User: The target is a CheW-like domain-containing protein from Pseudomonadota.

Target sequence: MIRLVLLKVDGQTYALHLEAVDRILRMVEVTPLPGAPDVVEGVVNIQGEVVPVVSIRRRLGLTHRAVGVSDSLVVARARTRRLAIIAESVLGVVERPADAVVSTSDIARGIQHIEGVLKTSDGLVLIHDLDRFFSPEEEQSLDLALERG

Starting binder: DEEEELLEFLFELYENNPNAEISRSGNVYDFSFELDDEEFSELLERLPWDNIRDFRYRPLGDDEAEVEAELTVTDEDGRRFRQEFRFRIRFRRR

Predicted starting complex, target first:
């Protein structure tokens, strides 16, 4: 059994493993981070830690949408850093059998940050792997931007 | 409403869990439960996610977890207040 946090972004449902999620907050003011990758909206301060804010919309190449005051900020761990993900809303937590998930090796080459897909009666839910959210170039650009900012 | 339904569910869990503990101090409910995986998943599903302002999940190895949720609650007079729920979960062995 796996537990998933369901997020709404651009009318679609995406998921993160509950074990990766540290905290879910209402949206706060994001400080721009010059030189950061396009998928990075900026940074926020979470209890004294500077946390990069990333956009699933930008990662997927969707139309830009201004961050709303009613949006949710999902703080999660990726490798050794925390990331904050912008979601229009958090729908809840669900539990599913692990074998209900179809891995990306079976579905789509080229979607690096998608770990797997859960089929539901309402459509497909893409499970994001935050450890692979950034390309190596993006990781380098983010590290440089964080050092200078 | 969703907050009342959550409280009804929590008190039912409390009454059906012989090792459960509950306390209230100000606007904070503290629950300590011994749950299996299904009961814990239902607790998480029953949280009123639309009203949650701050949620924290902290697994403590395989046997325990802590969950904190701060939400907006409406009292009998229609006044809105912040209500905090803290859950300490020990997982029942299989």
């Amino acid at each position: 059994m796996i537990r998933l946090v369901l997020l709404k972004v651009d009318g679609q449902t995406y998921a993160l493993h509950l074990e990766a999620v540290d905290r879910i907050l209402r949206m706060v003011e994001v400080t721009p981070l010059p030189g950061a990758p396009d998928v990075v909206e900026g940074v926020v301060n979470i209890q004294g830690e500077v946390v990069p804010v990333v956009s699933i919309r930008r990662r997927l190449g969707l139309t830009h949408r201004a961050v709303g005051v009613s949006d949710s900020l999902v703080v999660a761990r990726a490798r050794t850093r925390r990331l904050a993900i912008i979601a229009e809303s958090v729908l809840g937590v669900v539990e599913r059998p692990a074998d209900a998930v179809v891995s990306t090796s079976d579905i789509a080459r080229g979607i690096q940050h998608i770990e797997g897909v859960l089929k539901t009666s309402d459509g497909l839910v893409l499970i994001h792997d935050l450890d692979r959210f950034f390309s190596p170039e993006e990781e380098q650009s983010l590290d440089l931007a964080l050092e200078r900012g | 409403d969703e907050e009342e339904e959550l409280l009804e569910f929590l008190f039912e869990l409390y009454e059906n869990n012989p090792n459960a503990e509950i306390s209230r101090s100000g606007n904070v409910y503290d629950f300590s439960f011994e749950l299996d995986d299904e009961e814990f998943s239902e607790l998480l599903e029953r949280l009123p996610w639309d009203n949650i302002r701050d949620f924290r999940y902290r697994p403590l190895g395989d046997d325990e977890a802590e969950v904190e949720a701060e939400l907006t609650v409406t009292d009998e007079d229609g006044r809105r207040f912040r209500q905090e729920f803290r859950f300490r979960i020990r997982f029942r062995r299989r």

Expert: All the structures and binding outcomes here are computed predictions, with no laboratory measurement behind them.

User: Is Trp49Phe in the binder predicted to be good or bad for binding?

Expert: Neither, so the starting design remains the parent, the design each mutant is built on and compared with. Trp49 sits in a binder loop and lies against the target's Val90, Leu91, Gly92 and Val93. Phenylalanine gives up Leu91 but reaches Ile24, so this greasy patch still has an aromatic cover. Nearby contacts shift: the binder's Tyr57 gains contact with the target's Glu19, while its Asp37 loses a backbone hydrogen bond to the target's Arg3. The changes may roughly cancel.

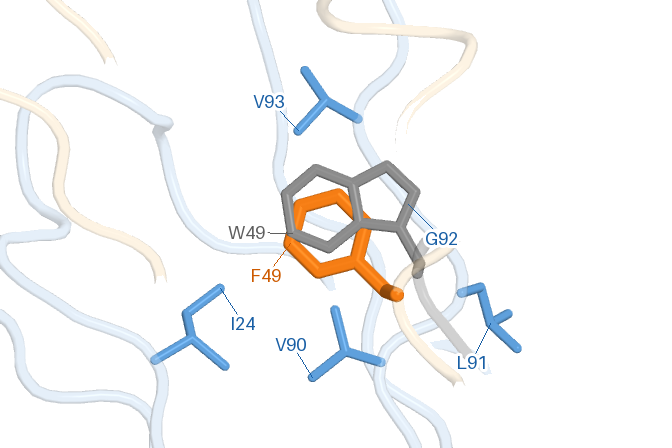
Trp49Phe beside the target's Ile24 and Val90 to Val93, with the old side chain gray, the new one orange and target residues blue. Each close-up shows one of several predicted models, with close polar atoms joined by dashes; the text goes by what most predictions agree on, which may be fewer bonds.

User: Would Glu45Gln + Arg53Pro be expected to outcompete the parent for the target?

Expert: No, it would plausibly lose by a wide margin, and no reliable bound structure emerges. In the parent, Glu45 on the binder's second helix only grazes the target's Val93 to Glu95, and Arg53 grazes the target's Ile24 to Arg26. However, position 53 belongs to the binder's third strand, which pairs with a target strand. Proline has no backbone NH and could distort that pairing, though its effect can't be separated from that of Glu45Gln.

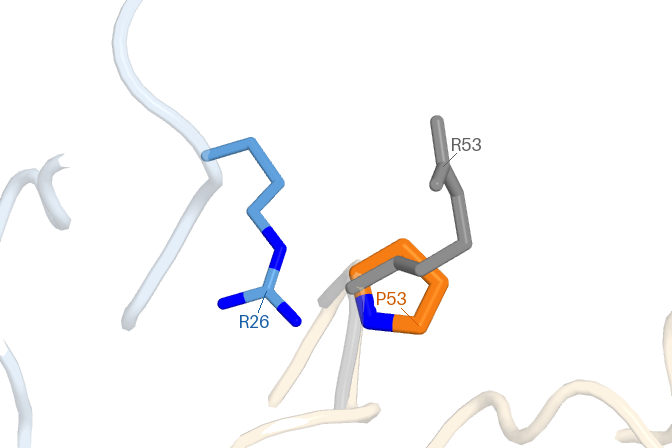
Arg53Pro near the target's Arg26.

User: Is predicted binding diminished with Asp37Glu + Ser41Arg?

Expert: Yes, severely, and the model cannot place the binder with confidence. Both positions are on the second helix. Asp37 forms a salt bridge and a backbone hydrogen bond with the target's Arg3, while Ser41 hydrogen-bonds to the target's Arg3 and Glu95. Glutamate keeps the charge but lengthens the reach, and arginine puts a bulky positive group beside Arg3. Either could upset this polar cluster.

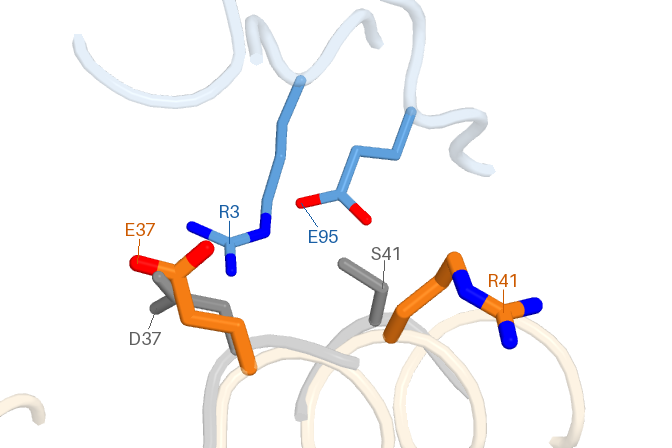
Asp37Glu + Ser41Arg with the target's Arg3 and Glu95.

User: Relative to the parent, is Ser41Asn modelled as a tighter or a looser binder?

Expert: Neither; its predicted affinity about matches, and the parent stays. Like serine, asparagine hydrogen-bonds to the target's Arg3 and Glu95 and rests against Glu95, although the binder's Asp37 loses its backbone bond to Arg3. A compact, neutral side chain that can both donate and accept hydrogen bonds seems to suit this spot between opposite charges.

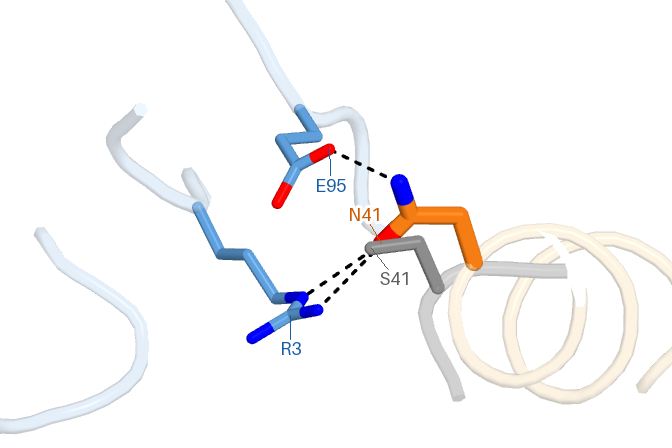
Ser41Asn with the target's Arg3 and Glu95.

User: What about Ser23Gly + Gln83Glu: good or bad in the predictions?

Expert: Bad, and the mutant has no dependable docked arrangement. Ser23 and Gln83, on the binder's first and fifth strands, have no consistent contact with the target, so the contacts don't explain this. Glycine often destabilizes a sheet, and the glutamate adds a charge, so an effect on the binder's own fold is possible.

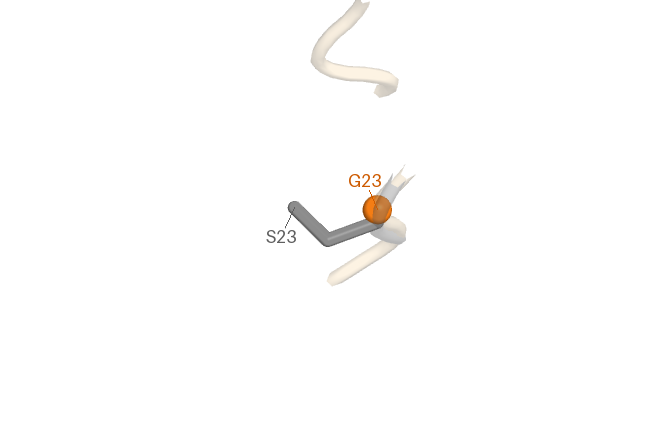
Ser23Gly, with no target residue close enough to be drawn.

User: Would Phe40Tyr plausibly outcompete the parent?

Expert: No, it is predicted to lose. Phe40, on the second helix, leans on the target's Arg3, and tyrosine does too. But the binder's Asp37 loses both its salt bridge and its backbone bond to Arg3, and its Ser41 no longer rests on the target's Glu95. New contacts with the target's Ile24 and Glu19 apparently don't compensate. The added hydroxyl may nudge the helix out of position.

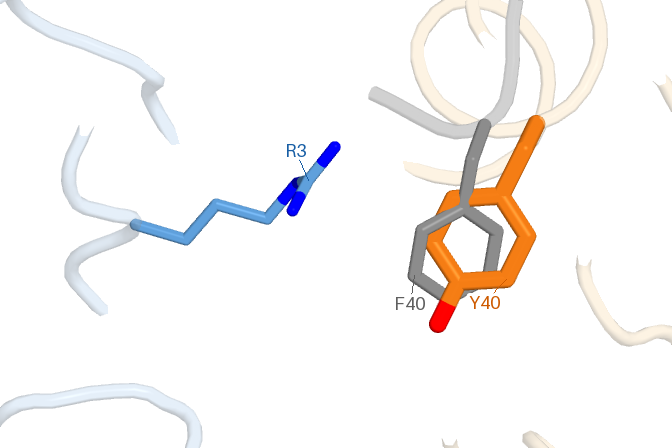
Phe40Tyr against the target's Arg3.

User: Does Phe55Tyr diminish the computed binding?

Expert: Yes, greatly, leaving no trustworthy model of the complex. Phe55 sits in the pairing strand, where its backbone hydrogen-bonds to the target's Ile24 and its ring lies against that same residue. Tyrosine could make the same backbone bond, so the likely trouble is a polar hydroxyl pushed into snug, hydrophobic surroundings.

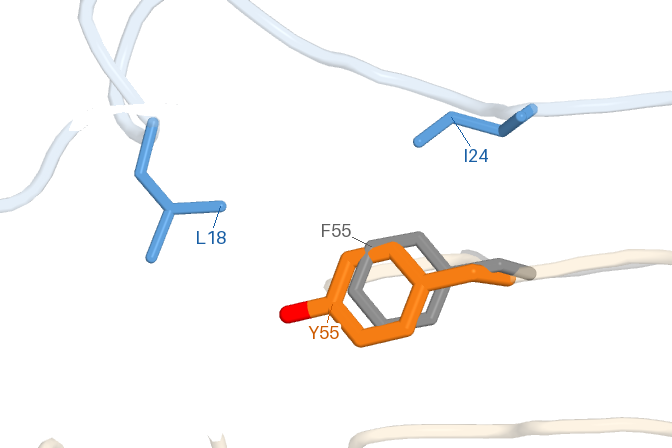
Phe55Tyr laid onto the parent's pose, with the target's Leu18 and Ile24.

User: Is Arg53Gln predicted to bind more tightly or more loosely than the parent?

Expert: More tightly, and it becomes the new parent. Glutamine, like arginine, only brushes the target's Ile24, Leu25 and Arg26, and the binder's Arg56 even loses a hydrogen bond to the target's Gln47. No new contact explains the gain. One reasonable inference is that removing a positive charge eases repulsion from a target strand that carries Arg23 and Arg26.

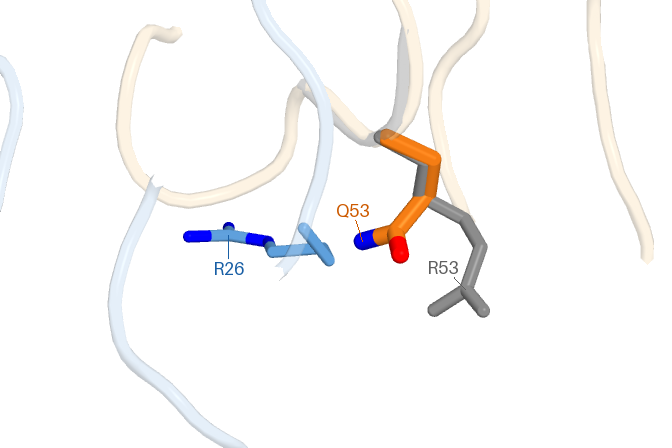
Arg53Gln near the target's Arg26.

User: On this parent, with Gln53 in place, does Trp49Phe look good or bad for binding?

Expert: Very bad, by prediction. Phenylalanine keeps tryptophan's contacts with the target's Val90, Gly92 and Val93 and adds Ile24, much as before. This time, though, the binder's Asp37 loses its salt bridge to the target's Arg3 as well as the backbone bond, and Ser41 again stops resting on the target's Glu95. The smaller ring may let the helix shift, though why the two parents respond differently is unclear. A mutation tolerated in one background need not be tolerated in another.

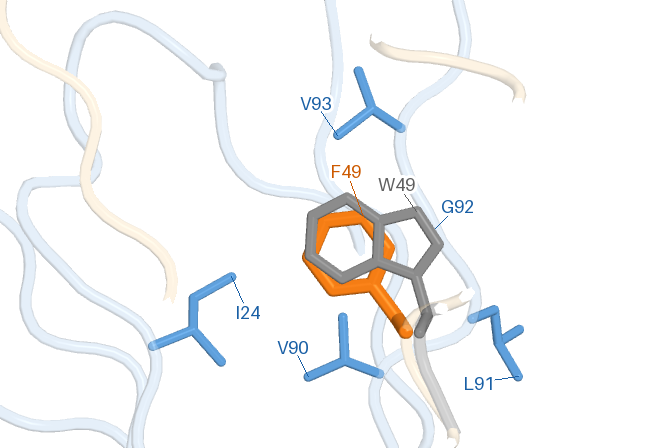
Trp49Phe in the Gln53 background, with the target's Ile24 and Val90 to Val93.

User: Would Trp49Val be expected to outcompete the parent?

Expert: No, it would plausibly fall far behind, and no convincing binding mode is found. Valine is hydrophobic, but probably too short to span the target's Val90, Gly92 and Val93 as tryptophan does. Because glycine has no side chain, the target offers a flat stretch there that likely favors a broad ring.

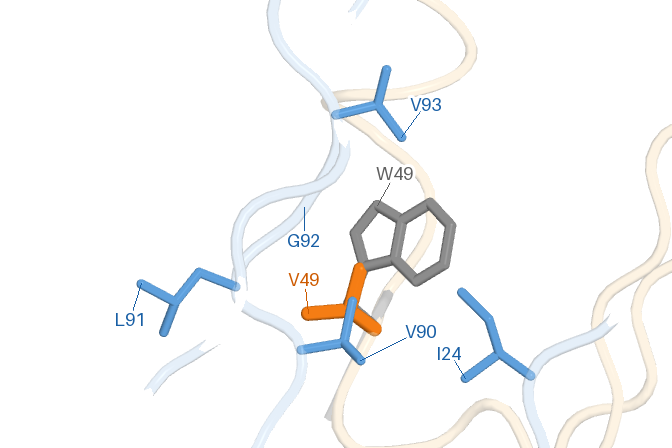
Trp49Val laid onto the parent's pose, with the target's Ile24 and Val90 to Val93.

User: Is binding diminished in the prediction for Glu38His?

Expert: No, it is enhanced, and this mutant takes over as the parent. Glu38, on the second helix, has no lasting contact with the target, whereas histidine just reaches the target's Glu95. With so light a touch, the benefit may come from replacing a negative charge near Glu95 with a side chain able to donate a hydrogen bond.

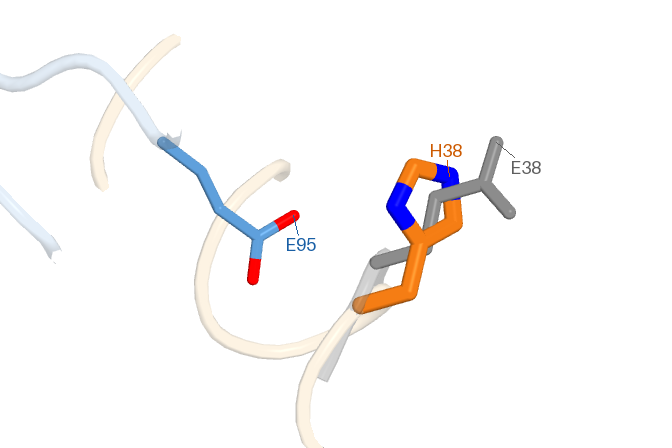
Glu38His near the target's Glu95.

User: Is Gln53Asp a tighter or a looser binder in the model?

Expert: Neither; predicted affinity is about level, so Gln53 stays. Where glutamine only skims the target, aspartate forms a salt bridge with the target's Arg26 and a backbone-to-backbone hydrogen bond with it. That looks attractive, but an exposed salt bridge often barely repays the cost of shedding water. Losing the arginine at position 53 may matter more than adding an acid.

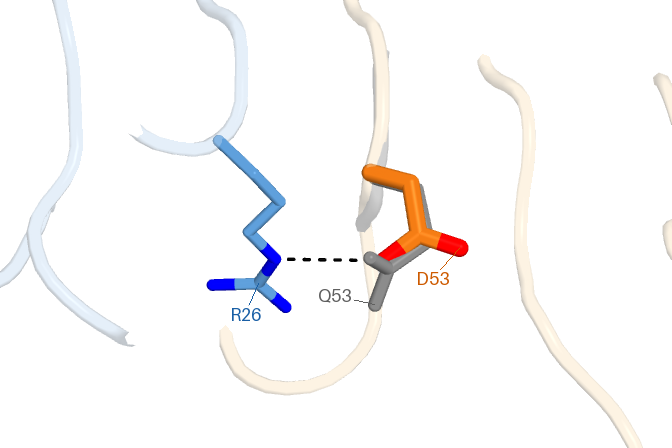
Gln53Asp beside the target's Arg26.

User: Good or bad for predicted binding: Asp54Trp?

Expert: Bad, by a large margin. Asp54, in the pairing strand, makes a salt bridge with the target's Arg23 and lies against its Leu25. Tryptophan loses the salt bridge and hardly touches the target's Ile24 and Leu25, so its bulk buys no real packing. The acid may be especially useful because it offsets the binder's Arg56, which also lies near Arg23.

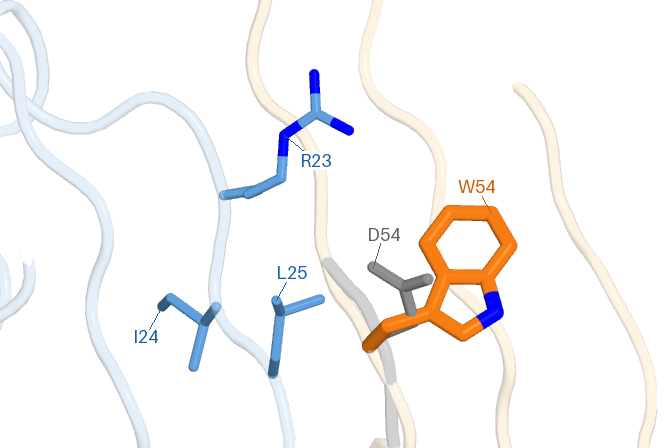
Asp54Trp with the target's Arg23, Ile24 and Leu25.

User: Would Asp50Ser + Pro59Arg plausibly outcompete the parent?

Expert: Yes, it is predicted to, and both mutations carry forward. In the loop, Ser50 keeps the backbone hydrogen bond that Asp50 makes to the target's Arg26. In the third strand, Pro59 has no steady target contact, while Arg59 forms a salt bridge with the target's Glu19, despite coming near the like-charged Arg3. That bridge is a tempting explanation, and removing proline might also help the strand, but neither mutation is tried alone.

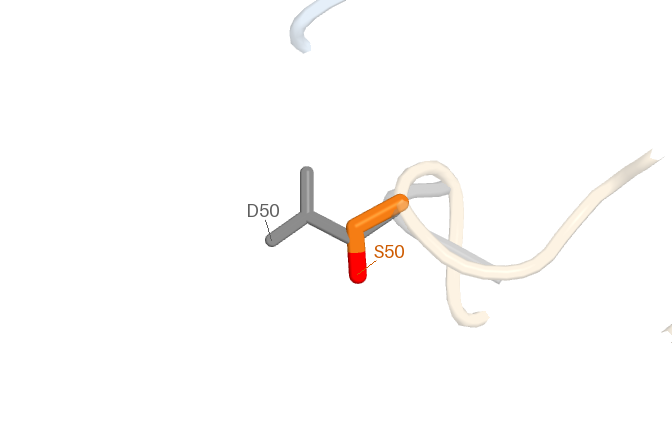
Asp50Ser, with no target residue near enough to be drawn.

User: Does Gln53Trp + Arg56Asp diminish the expected binding?

Expert: Yes, sharply. In this parent, Gln53 has a backbone-to-backbone hydrogen bond with the target's Arg26; tryptophan lies against Arg26 but loses that bond. Arg56 rests on the target's Arg23 despite their like charges, and the shorter aspartate scarcely reaches the target's Asp22 and Arg23, forming no salt bridge. The binder's Phe55 also loses contact with the target's Leu18. The strand pairing appears to loosen, and either mutation could be responsible.

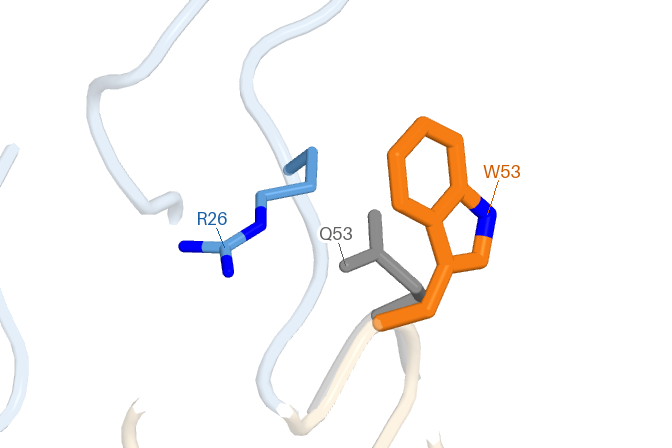
Gln53Trp beside the target's Arg26.

User: Which design comes out best overall?

Expert: The one carrying Glu38His + Asp50Ser + Arg53Gln + Pro59Arg. It is predicted to bind far better than the start, with a confidently modelled interface in which His38 hydrogen-bonds to the target's Glu95.

Final binder: DEEEELLEFLFELYENNPNAEISRSGNVYDFSFELDDHEFSELLERLPWSNIQDFRYRRLGDDEAEVEAELTVTDEDGRRFRQEFRFRIRFRRR

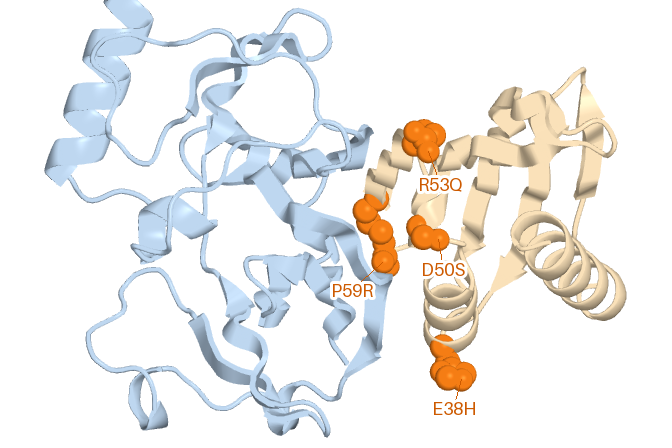
The final complex, with the target pale blue, the binder pale orange and side chains that differ from the start as orange spheres.

User: What does this target want from a binder?

Expert: The predictions favor a strand that pairs with the target's Asp22, Ile24 and Arg26 through the backbones of binder residues Tyr57, Phe55 and Gln53. Along it, they favor neutral or acidic polar residues at 53, an acid at 54 facing the target's Arg23, and phenylalanine at 55 over the target's Leu18 and Ile24. Arg59 reaching the target's Glu19 may help too.

In the binder's loop, they favor tryptophan at 49 to cover the target's Val90 to Val93. On its helix, Asp37 and Phe40 engage the target's Arg3, a compact polar residue at 41 bridges Arg3 and Glu95, histidine at 38 meets Glu95, and Leu44 rests on Val93.

They argue against tyrosine at 40 or 55, smaller side chains at 49, arginine at 53 and trading the acid at 54 for bulk. Proline or tryptophan at 53, glutamate at 37, arginine at 41 and aspartate at 56 are also suspect, although each appears only alongside another mutation.